# Reviewing nanobody substitutions against an RrF2 family regulator

The target is an RrF2 family transcriptional regulator from Alphaproteobacteria.

Target sequence: MSVDQSLGVAANALCVIAYCAPKPVSATFIAEQISLNPVVVRRTLAKLVTANLVKSTQGAHGGYVLARSATEISLQDVFSALSEKGIFARGNSVPKATCGDGEKISAIIADEFQKADAAFAASLEGILLADILKRAESH

Starting nanobody, numbered sequentially along the chain: DVQLVESGGGLVQPGGSLRLSCAASESIIRKNYMAWYRQGPGEQRELVAVIIPTGYAAYADSVKGRFTISRDNAKNMVYLLMSNLRPEDTAVYYCNRMRRDPWGQGTQVTVSS

Backbone model:
Amino acid sequence: MSVDQSLGVAANALCVIAYCAPKPVSATFIAEQISLNPVVVRRTLAKLVTANLVKSTQGAHGGYVLARSATEISLQDVFSALSEKGIFARGNSVPKATCGDGEKISAIIADEFQKADAAFAASLEGILLADILKRAESH
Amino acid sequence: DVQLVESGGGLVQPGGSLRLSCAASESIIRKNYMAWYRQGPGEQRELVAVIIPTGYAAYADSVKGRFTISRDNAKNMVYLLMSNLRPEDTAVYYCNRMRRDPWGQGTQVTVSS
């Protein structure tokens, strides 16, 4: 599953958890709500636990709860939990060109990737879990 | 422990300029995405600007063309140059490693006619 598909799964799972807060919810319940295979959901939840965005609780009434307030969880936090680096990491490995102005072209391409990386980070950081839930409630 | 100290805020008239500074207690700015946020009374902290380790930046729509985020790795500093200030820019301004604890105390910017 690509990073952008994983981001959608993770964001939707977090929204289900946040909507039900403070009541813990199971991976099976989350999978039913977002119409996905529970195995996929559990794999995604494991990454979110490792990133300290959710906590698991044990026992018959256990499940998942947010580890941080929905007002302090951004989509950038979710992306970072799924990927160690932003898209900028690809810009650091620009291939050497074999044509005349290839080094200039490679530098220009790397610059554009860095601009895109900054814009990507800013866009996702501006989208809070709490805002998503609030917008959904007004419709 | 990382400590972040914001400074440079103050009272300024509309159209004025201020330069905010963010000092880190450790050499963390060079390798991190850094951001400025602002928080008005009764509001959530909103993103103002992001700067990636190589120096490229992105801005919230409300401040594009008026604010510039920059970094000085030798001094372990991040800056926010604010120009053409408006009353709606009034807020406490914070710098941070993309919403990671701990936060600094922030610096108050007041734009008043």
């Amino acid at each position: 599953m690509s990073v952008d598909q994983s981001l959608g799964v993770a964001a939707n799972a977090l929204c289900v958890i946040a909507y039900c807060a403070p009541k813990p919810v199971s991976a099976t319940f989350i999978a039913e709500q977002i119409s996905l295979n529970p195995v996929v959901v559990r794999r995604t939840l494991a990454k979110l636990v490792t990133a300290n965005l959710v906590k698991s609780t044990q026992g018959a009434h256990g499940g998942y709860v947010l580890a941080r307030s929905a007002t302090e969880i951004s989509l950038q936090d979710v992306f970072s939990a799924l990927s160690e680096k932003g898209i900028f990491a690809r810009g650091n490995s620009v291939p050497k060109a074999t044509c005349g102005d290839g080094e200039k072209i490679s530098a220009i391409i790397a610059d554009e990737f860095q601009k895109a990386d900054a814009a990507f980070a800013a866009s996702l950081e501006g989208i809070l879990l709490a805002d998503i839930l609030k917008r959904a409630e007004s419709h | 422990d990382v400590q972040l100290v914001e400074s440079g805020g103050g009272l300024v008239q509309p159209g004025g300029s201020l330069r905010l500074s963010c000092a880190a207690s450790e050499s963390i700015i060079r390798k991190n995405y850094m951001a400025w946020y602002r928080q008005g009374p009764g509001e959530q902290r909103e993103l103002v600007a992001v700067i990636i380790p190589t120096g490229y930046a992105a801005y919230a729509d409300s401040v594009k063309g008026r604010f510039t985020i920059s970094r000085d790795n030798a001094k372990n500093m991040v800056y926010l140059l604010m120009s053409n200030l408006r009353p709606e820019d009034t807020a406490v301004y914070y710098c941070n490693r993309m919403r990671r604890d701990p936060w600094g105390q922030g610096t108050q910017v007041t734009v008043s006619s």

All structures and binding effects here are computed, not measured.

## 1. A58L

My read on A58L is a large predicted gain in affinity. In the binder's CDR2, Ala58 touches only target Ala118, whereas leucine also reaches Ala119, plausibly covering this nonpolar helical patch better. The pose shifts too: binder Tyr33 and Pro53 pick up target Gln114, binder Ile52 trades target Ala118 for Lys115, and binder Tyr33 and Val50 leave target Ala121 and Ala122, respectively. A58L is carried forward.

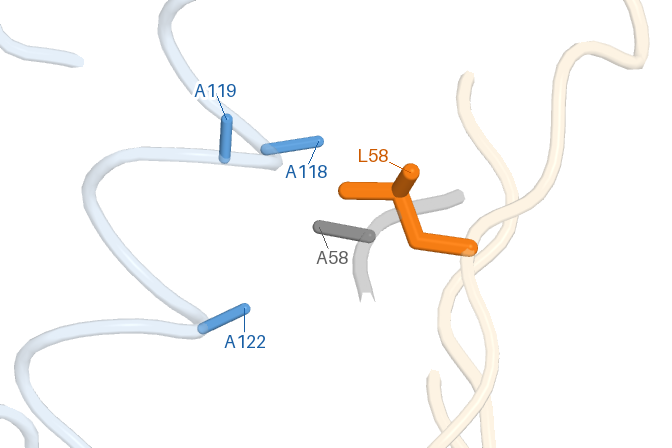
A58L beside target Ala118, Ala119 and Ala122, with the old side chain gray, the new one orange and target residues blue. Throughout, dashed lines are the polar contacts of just the one model drawn; the description keeps to bonds found in a majority of the models.

## 2. Y33W

Let's talk about Y33W, which is predicted to hurt binding badly. In CDR1, Tyr33 rests against target Gln114 and hydrogen-bonds to Asp117. With tryptophan, the binder cannot be placed reliably, perhaps because the larger ring does not fit. Tyrosine stays.

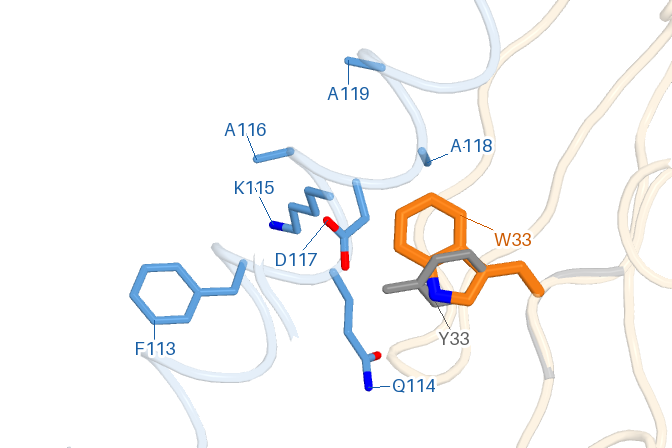
Y33W, laid onto the earlier pose, near target Gln114, Asp117 and Ala118.

## 3. P53L

On this prediction, P53L would make binding much weaker. Pro53 in CDR2 lies against target Gln114. The candidate adopts a different pose, in which leucine finds no lasting contact, and is dropped.

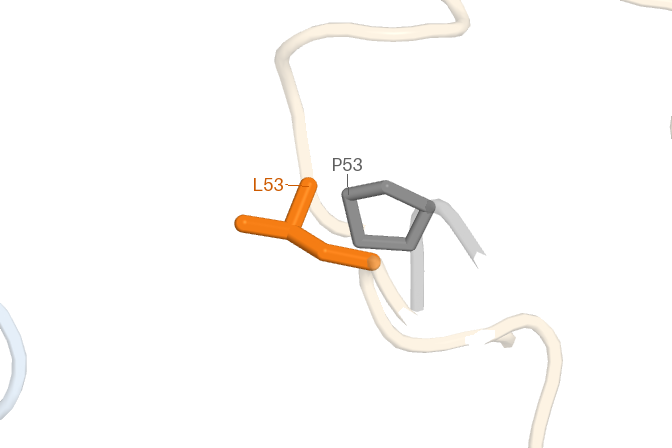
P53L, with the old binder laid onto the new pose and no target residue close enough to draw.

## 4. P53N

I read P53N as a large loss in expected affinity. Proline's contact with target Gln114 gives way to an uncertain pose. Proline restricts the backbone, so replacing it alone may loosen CDR2. The running best stands.

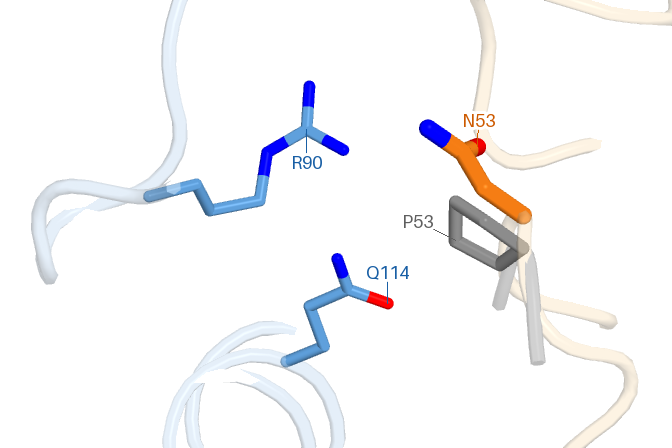
P53N with target Arg90 and Gln114.

## 5. P53V+Y56L+R97N+R100G

Consider P53V+Y56L+R97N+R100G: it severely hurts modelled binding. In the running best, Pro53 touches target Gln114 and Tyr56 touches Lys115, while CDR3's Arg97 and Arg100 form salt bridges with target Glu84. The candidate has no dependable pose and is set aside. Removing positive charge opposite an acid may matter, but no substitution is isolated here.

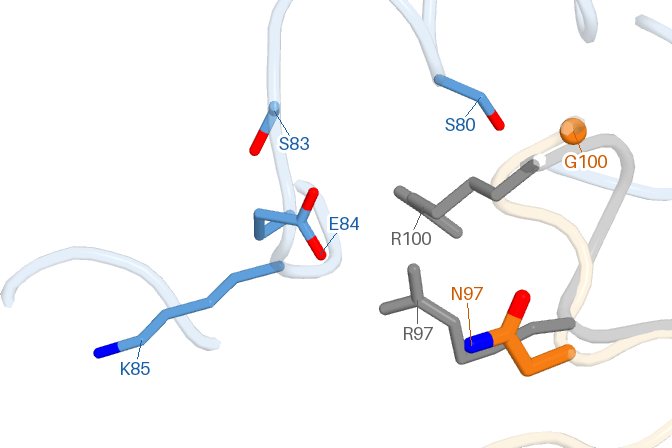
R100G and R97N, laid onto the earlier pose, near target Ser80, Ser83, Glu84 and Lys85.

## 6. M98L

By this calculation, M98L would make binding stronger. This CDR3 position keeps its backbone hydrogen bond to target Ser80, and leucine adds packing against Ala121. A branched, less flexible side chain may settle better on that small nonpolar surface. The running best becomes A58L+M98L.

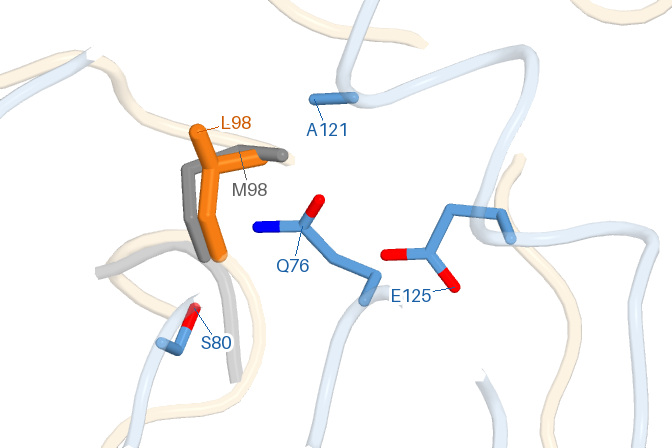
M98L among target Gln76, Ser80, Ala121 and Glu125.

## 7. K31I+Y33L+L58S+L98M

My read on K31I+Y33L+L58S+L98M is a steep predicted loss in affinity. Binder position 31 makes no consistent contact either way. Leu33 touches target Asp117 and Ala118 but lacks tyrosine's hydrogen bond, and Ser58 gives up the packing on target Ala118 and Ala119. Met98 retains target Ser80 and Ala121, while binder Arg100 gains hydrogen bonds to the target backbone. The losses at 33 and 58 are plausible causes, though they cannot be separated. Nothing is kept.

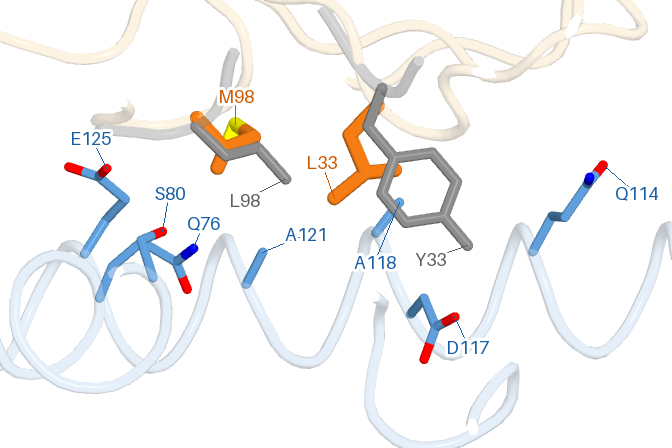
Y33L and L98M with target Ser80, Gln114, Asp117, Ala118 and Ala121.

## 8. L58F

Turning to L58F, it is expected to hurt binding greatly. Leucine fits against target Ala118 and Ala119, but phenylalanine leaves the pose unresolved. With alanine also inferior, this site appears to prefer a medium aliphatic side chain. Leu58 stays.

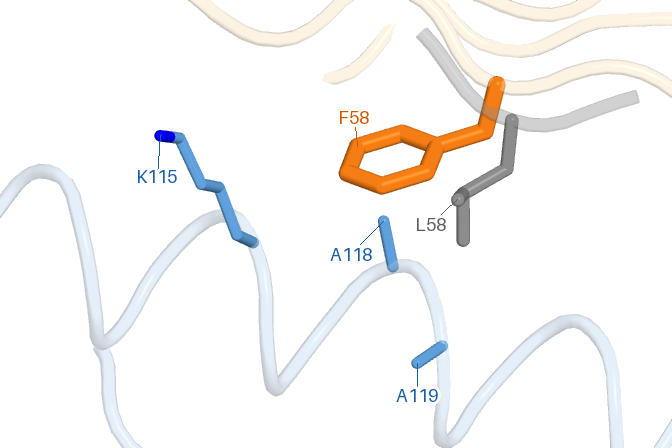
L58F beside target Lys115, Ala118 and Ala119.

## 9. Y33M

As modelled, Y33M would make binding much weaker. Methionine lies against target Asp117 and Ala118, giving up the Gln114 contact and the hydrogen bond to Asp117. Binder Arg97 also loses its salt bridge to target Glu84. Those polar losses may explain the cost in this setting, and the running best is unchanged.

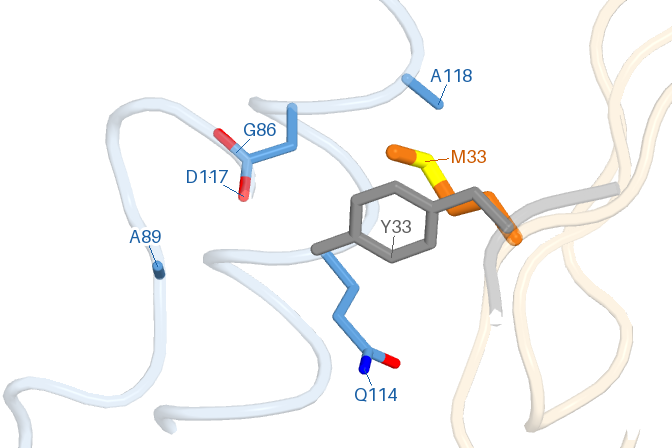
Y33M with target Gln114, Asp117 and Ala118.

## 10. P53L+T54R+L98Y+R100N

I read P53L+T54R+L98Y+R100N as a large drop in computed affinity. The replaced residues contact target Gln114, Asp111, Ala121 and Glu84, respectively, with Thr54 supplying a hydrogen bond. No trustworthy pose emerges, and the candidate is dropped. P53L is already damaging alone, so this says little about the other substitutions.

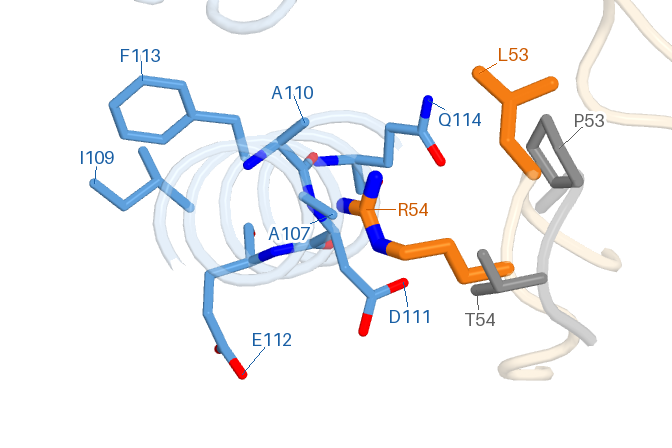
T54R and P53L, laid onto the earlier pose, near target Ala110, Asp111 and Gln114.

## 11. I52V+T54F+L98F+R99F

Let's take I52V+T54F+L98F+R99F, which sharply hurts predicted binding. Binder Arg99 forms salt bridges with target Asp77 and Glu125, and Thr54 hydrogen-bonds to target Asp111. Phenylalanine can do neither. The packing residues Ile52 and Leu98 change as well, and the pose is too uncertain to assign blame. None of these is kept.

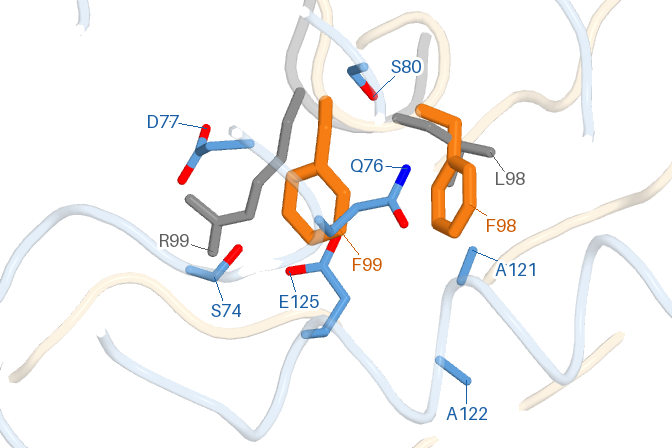
R99F and L98F, laid onto the earlier pose, near target Asp77, Ser80, Ala121 and Glu125.

## 12. P53H

On this prediction, P53H would leave binding far weaker. Histidine replaces the compact ring that meets target Gln114, and the binder has no convincing placement. Added bulk or a freer backbone could be responsible. Proline stays.

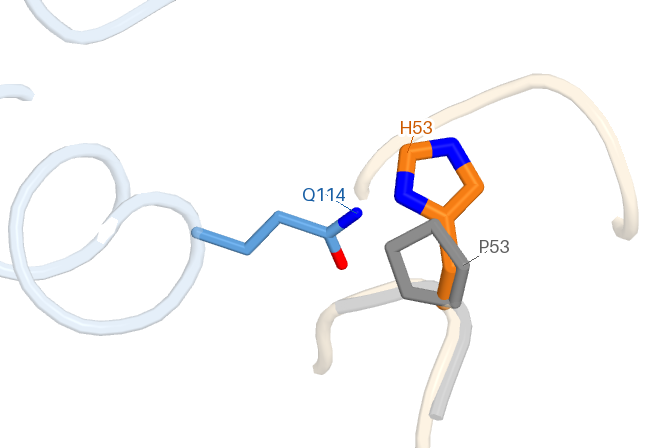
P53H beside target Gln114.

## 13. I52T

Here's my read on I52T: probably no real difference in predicted affinity. Ile52 touches target Gln114 and Lys115. Threonine gives up Lys115 but hydrogen-bonds to Gln114, as binder Thr54 now also does. The polar gains seem to offset the lost packing, and the running best stands.

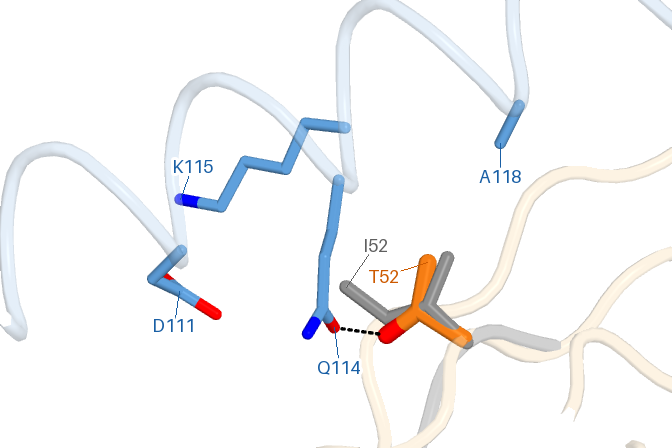
I52T with target Asp111, Gln114, Lys115 and Ala118.

## 14. K31L+Y33N+P53I+L58S

Consider K31L+Y33N+P53I+L58S: it is computed to hurt binding badly. Binder Lys31 has no stable partner, but the other replaced residues cover target Gln114, Asp117, Ala118 and Ala119. Disturbing so much of the contact with one helix may be why no clear pose results. The candidate is discarded.

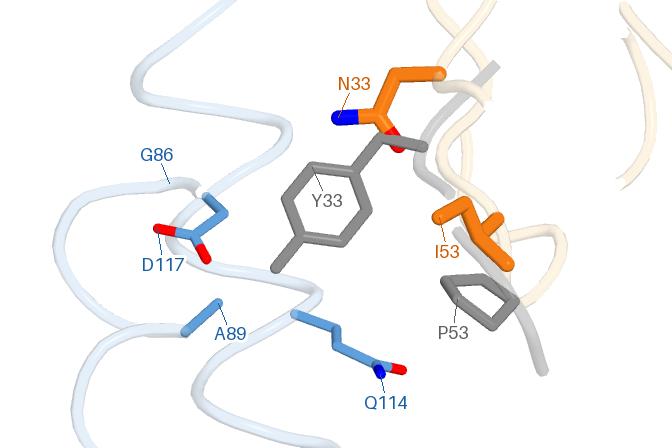
Y33N and P53I with target Gly86, Ala89, Gln114 and Asp117.

## 15. P53S

By this calculation, P53S would make binding weaker. Serine swaps proline's packing on target Gln114 for a hydrogen bond, while binder Ile52 loses target Lys115. That bond may be why the penalty is milder than for the earlier replacements of this proline. Serine is not adopted.

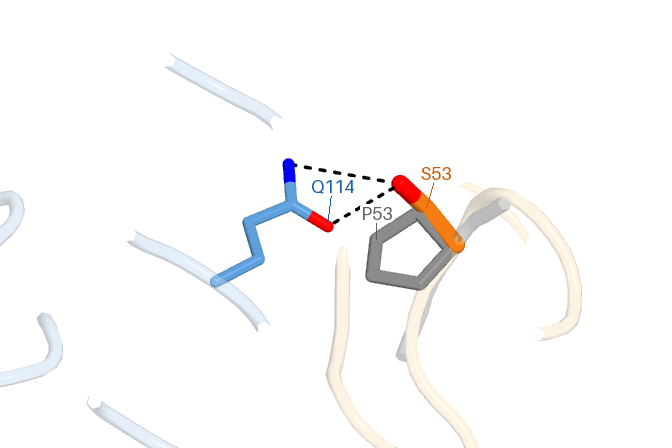
P53S beside target Gln114.

## 16. P53M

My read on P53M is a large loss in modelled affinity. Methionine still touches target Gln114, so the local contact does not explain it. Over in CDR3, Arg97 loses its salt bridge to target Glu84, which suggests an effect on how the whole binder sits. The running best holds.

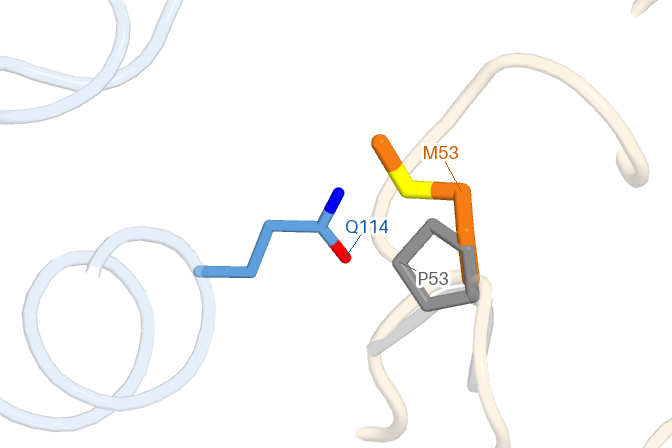
P53M beside target Gln114.

## 17. Y33M+I52T+P53D+T54N

Let's talk about Y33M+I52T+P53D+T54N, which is predicted to help binding. Target Gln114 now hydrogen-bonds with binder Thr52 and with the backbones of Asp53 and Asn54. Asn54 preserves the bond to target Asp111, and Met33 packs against target Asp117 and Ala118 without tyrosine's hydrogen bond. Binder Tyr56 gains target Ala118, while Arg99 loses its bond to target Ser74.

Alone, Y33M is very costly and I52T neutral, and neither P53D nor T54N is tested singly. The substitutions may cooperate, with a polar network around Gln114 making up for the loss of proline and tyrosine. All four are carried forward.

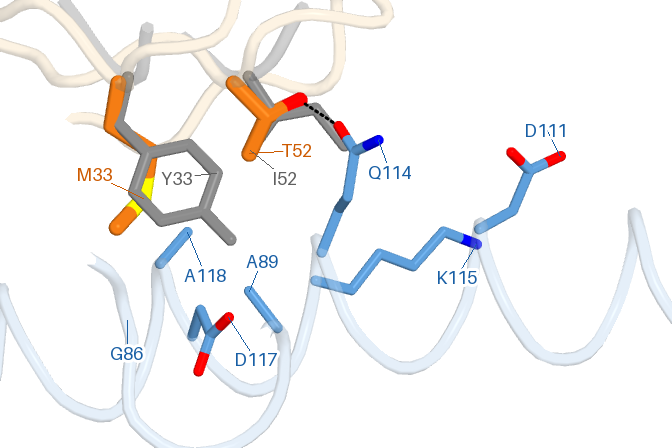
Y33M and I52T with target Asp111, Gln114, Lys115, Asp117 and Ala118.

## 18. R100T

As modelled, R100T would make binding weaker. Arg100 lies along target Ser80 and Glu84 and hydrogen-bonds to the Ser83 backbone, whereas threonine only grazes Ser80. Binder Arg97 loses its salt bridge to target Glu84, although Arg99 regains target Ser74. Arginine's reach seems to matter at this target loop, and it stays.

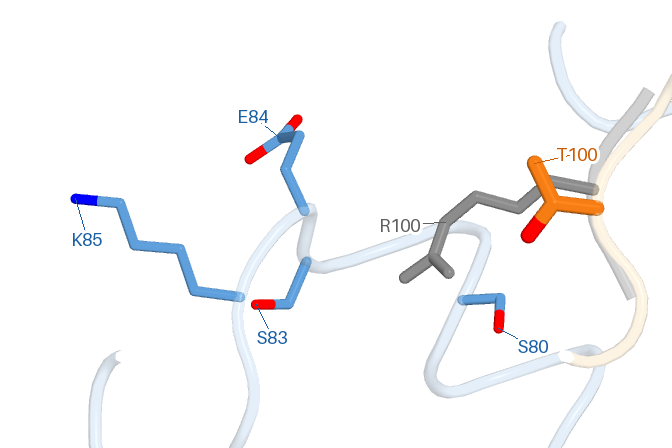
R100T near target Ser80, Ser83, Glu84 and Lys85.

## The resulting design

The overall best is Y33M+I52T+P53D+T54N+A58L+M98L. It is predicted to bind far better than the starting nanobody, with a confidently modelled interface.

Final sequence: DVQLVESGGGLVQPGGSLRLSCAASESIIRKNMMAWYRQGPGEQRELVAVITDNGYALYADSVKGRFTISRDNAKNMVYLLMSNLRPEDTAVYYCNRLRRDPWGQGTQVTVSS

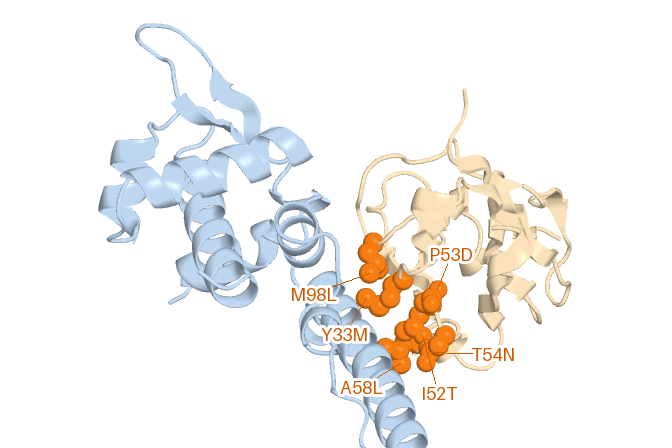
The final complex, with the target pale blue, the binder pale orange and side chains that differ from the start as orange spheres.

## What this target wants from a binder

The predictions favor medium aliphatic side chains over the target's helical alanines: binder Leu58 on Ala118 and Ala119, and binder Leu98 on Ala121. Each helps as a single substitution.

They also favor long, positive side chains facing the target's acids, with binder Arg97 and Arg100 at Glu84 and binder Arg99 at Asp77 and Glu125, though only Arg100 is tested alone. Framework Tyr37, Gln44 and Leu47 contact target Glu125, Thr71 and Ala122, respectively, and are never varied.

Around target Asp111 and Gln114, the favored arrangement is the binder's compact polar run of Thr52, Asp53 and Asn54 together with Met33, best treated as a set. The predictions argue against tryptophan at 33, phenylalanine at 58 and shortening Arg100 to threonine. Every lone replacement tried for Tyr33 or Pro53 lowers predicted binding, so changes there are best judged together with their neighbors.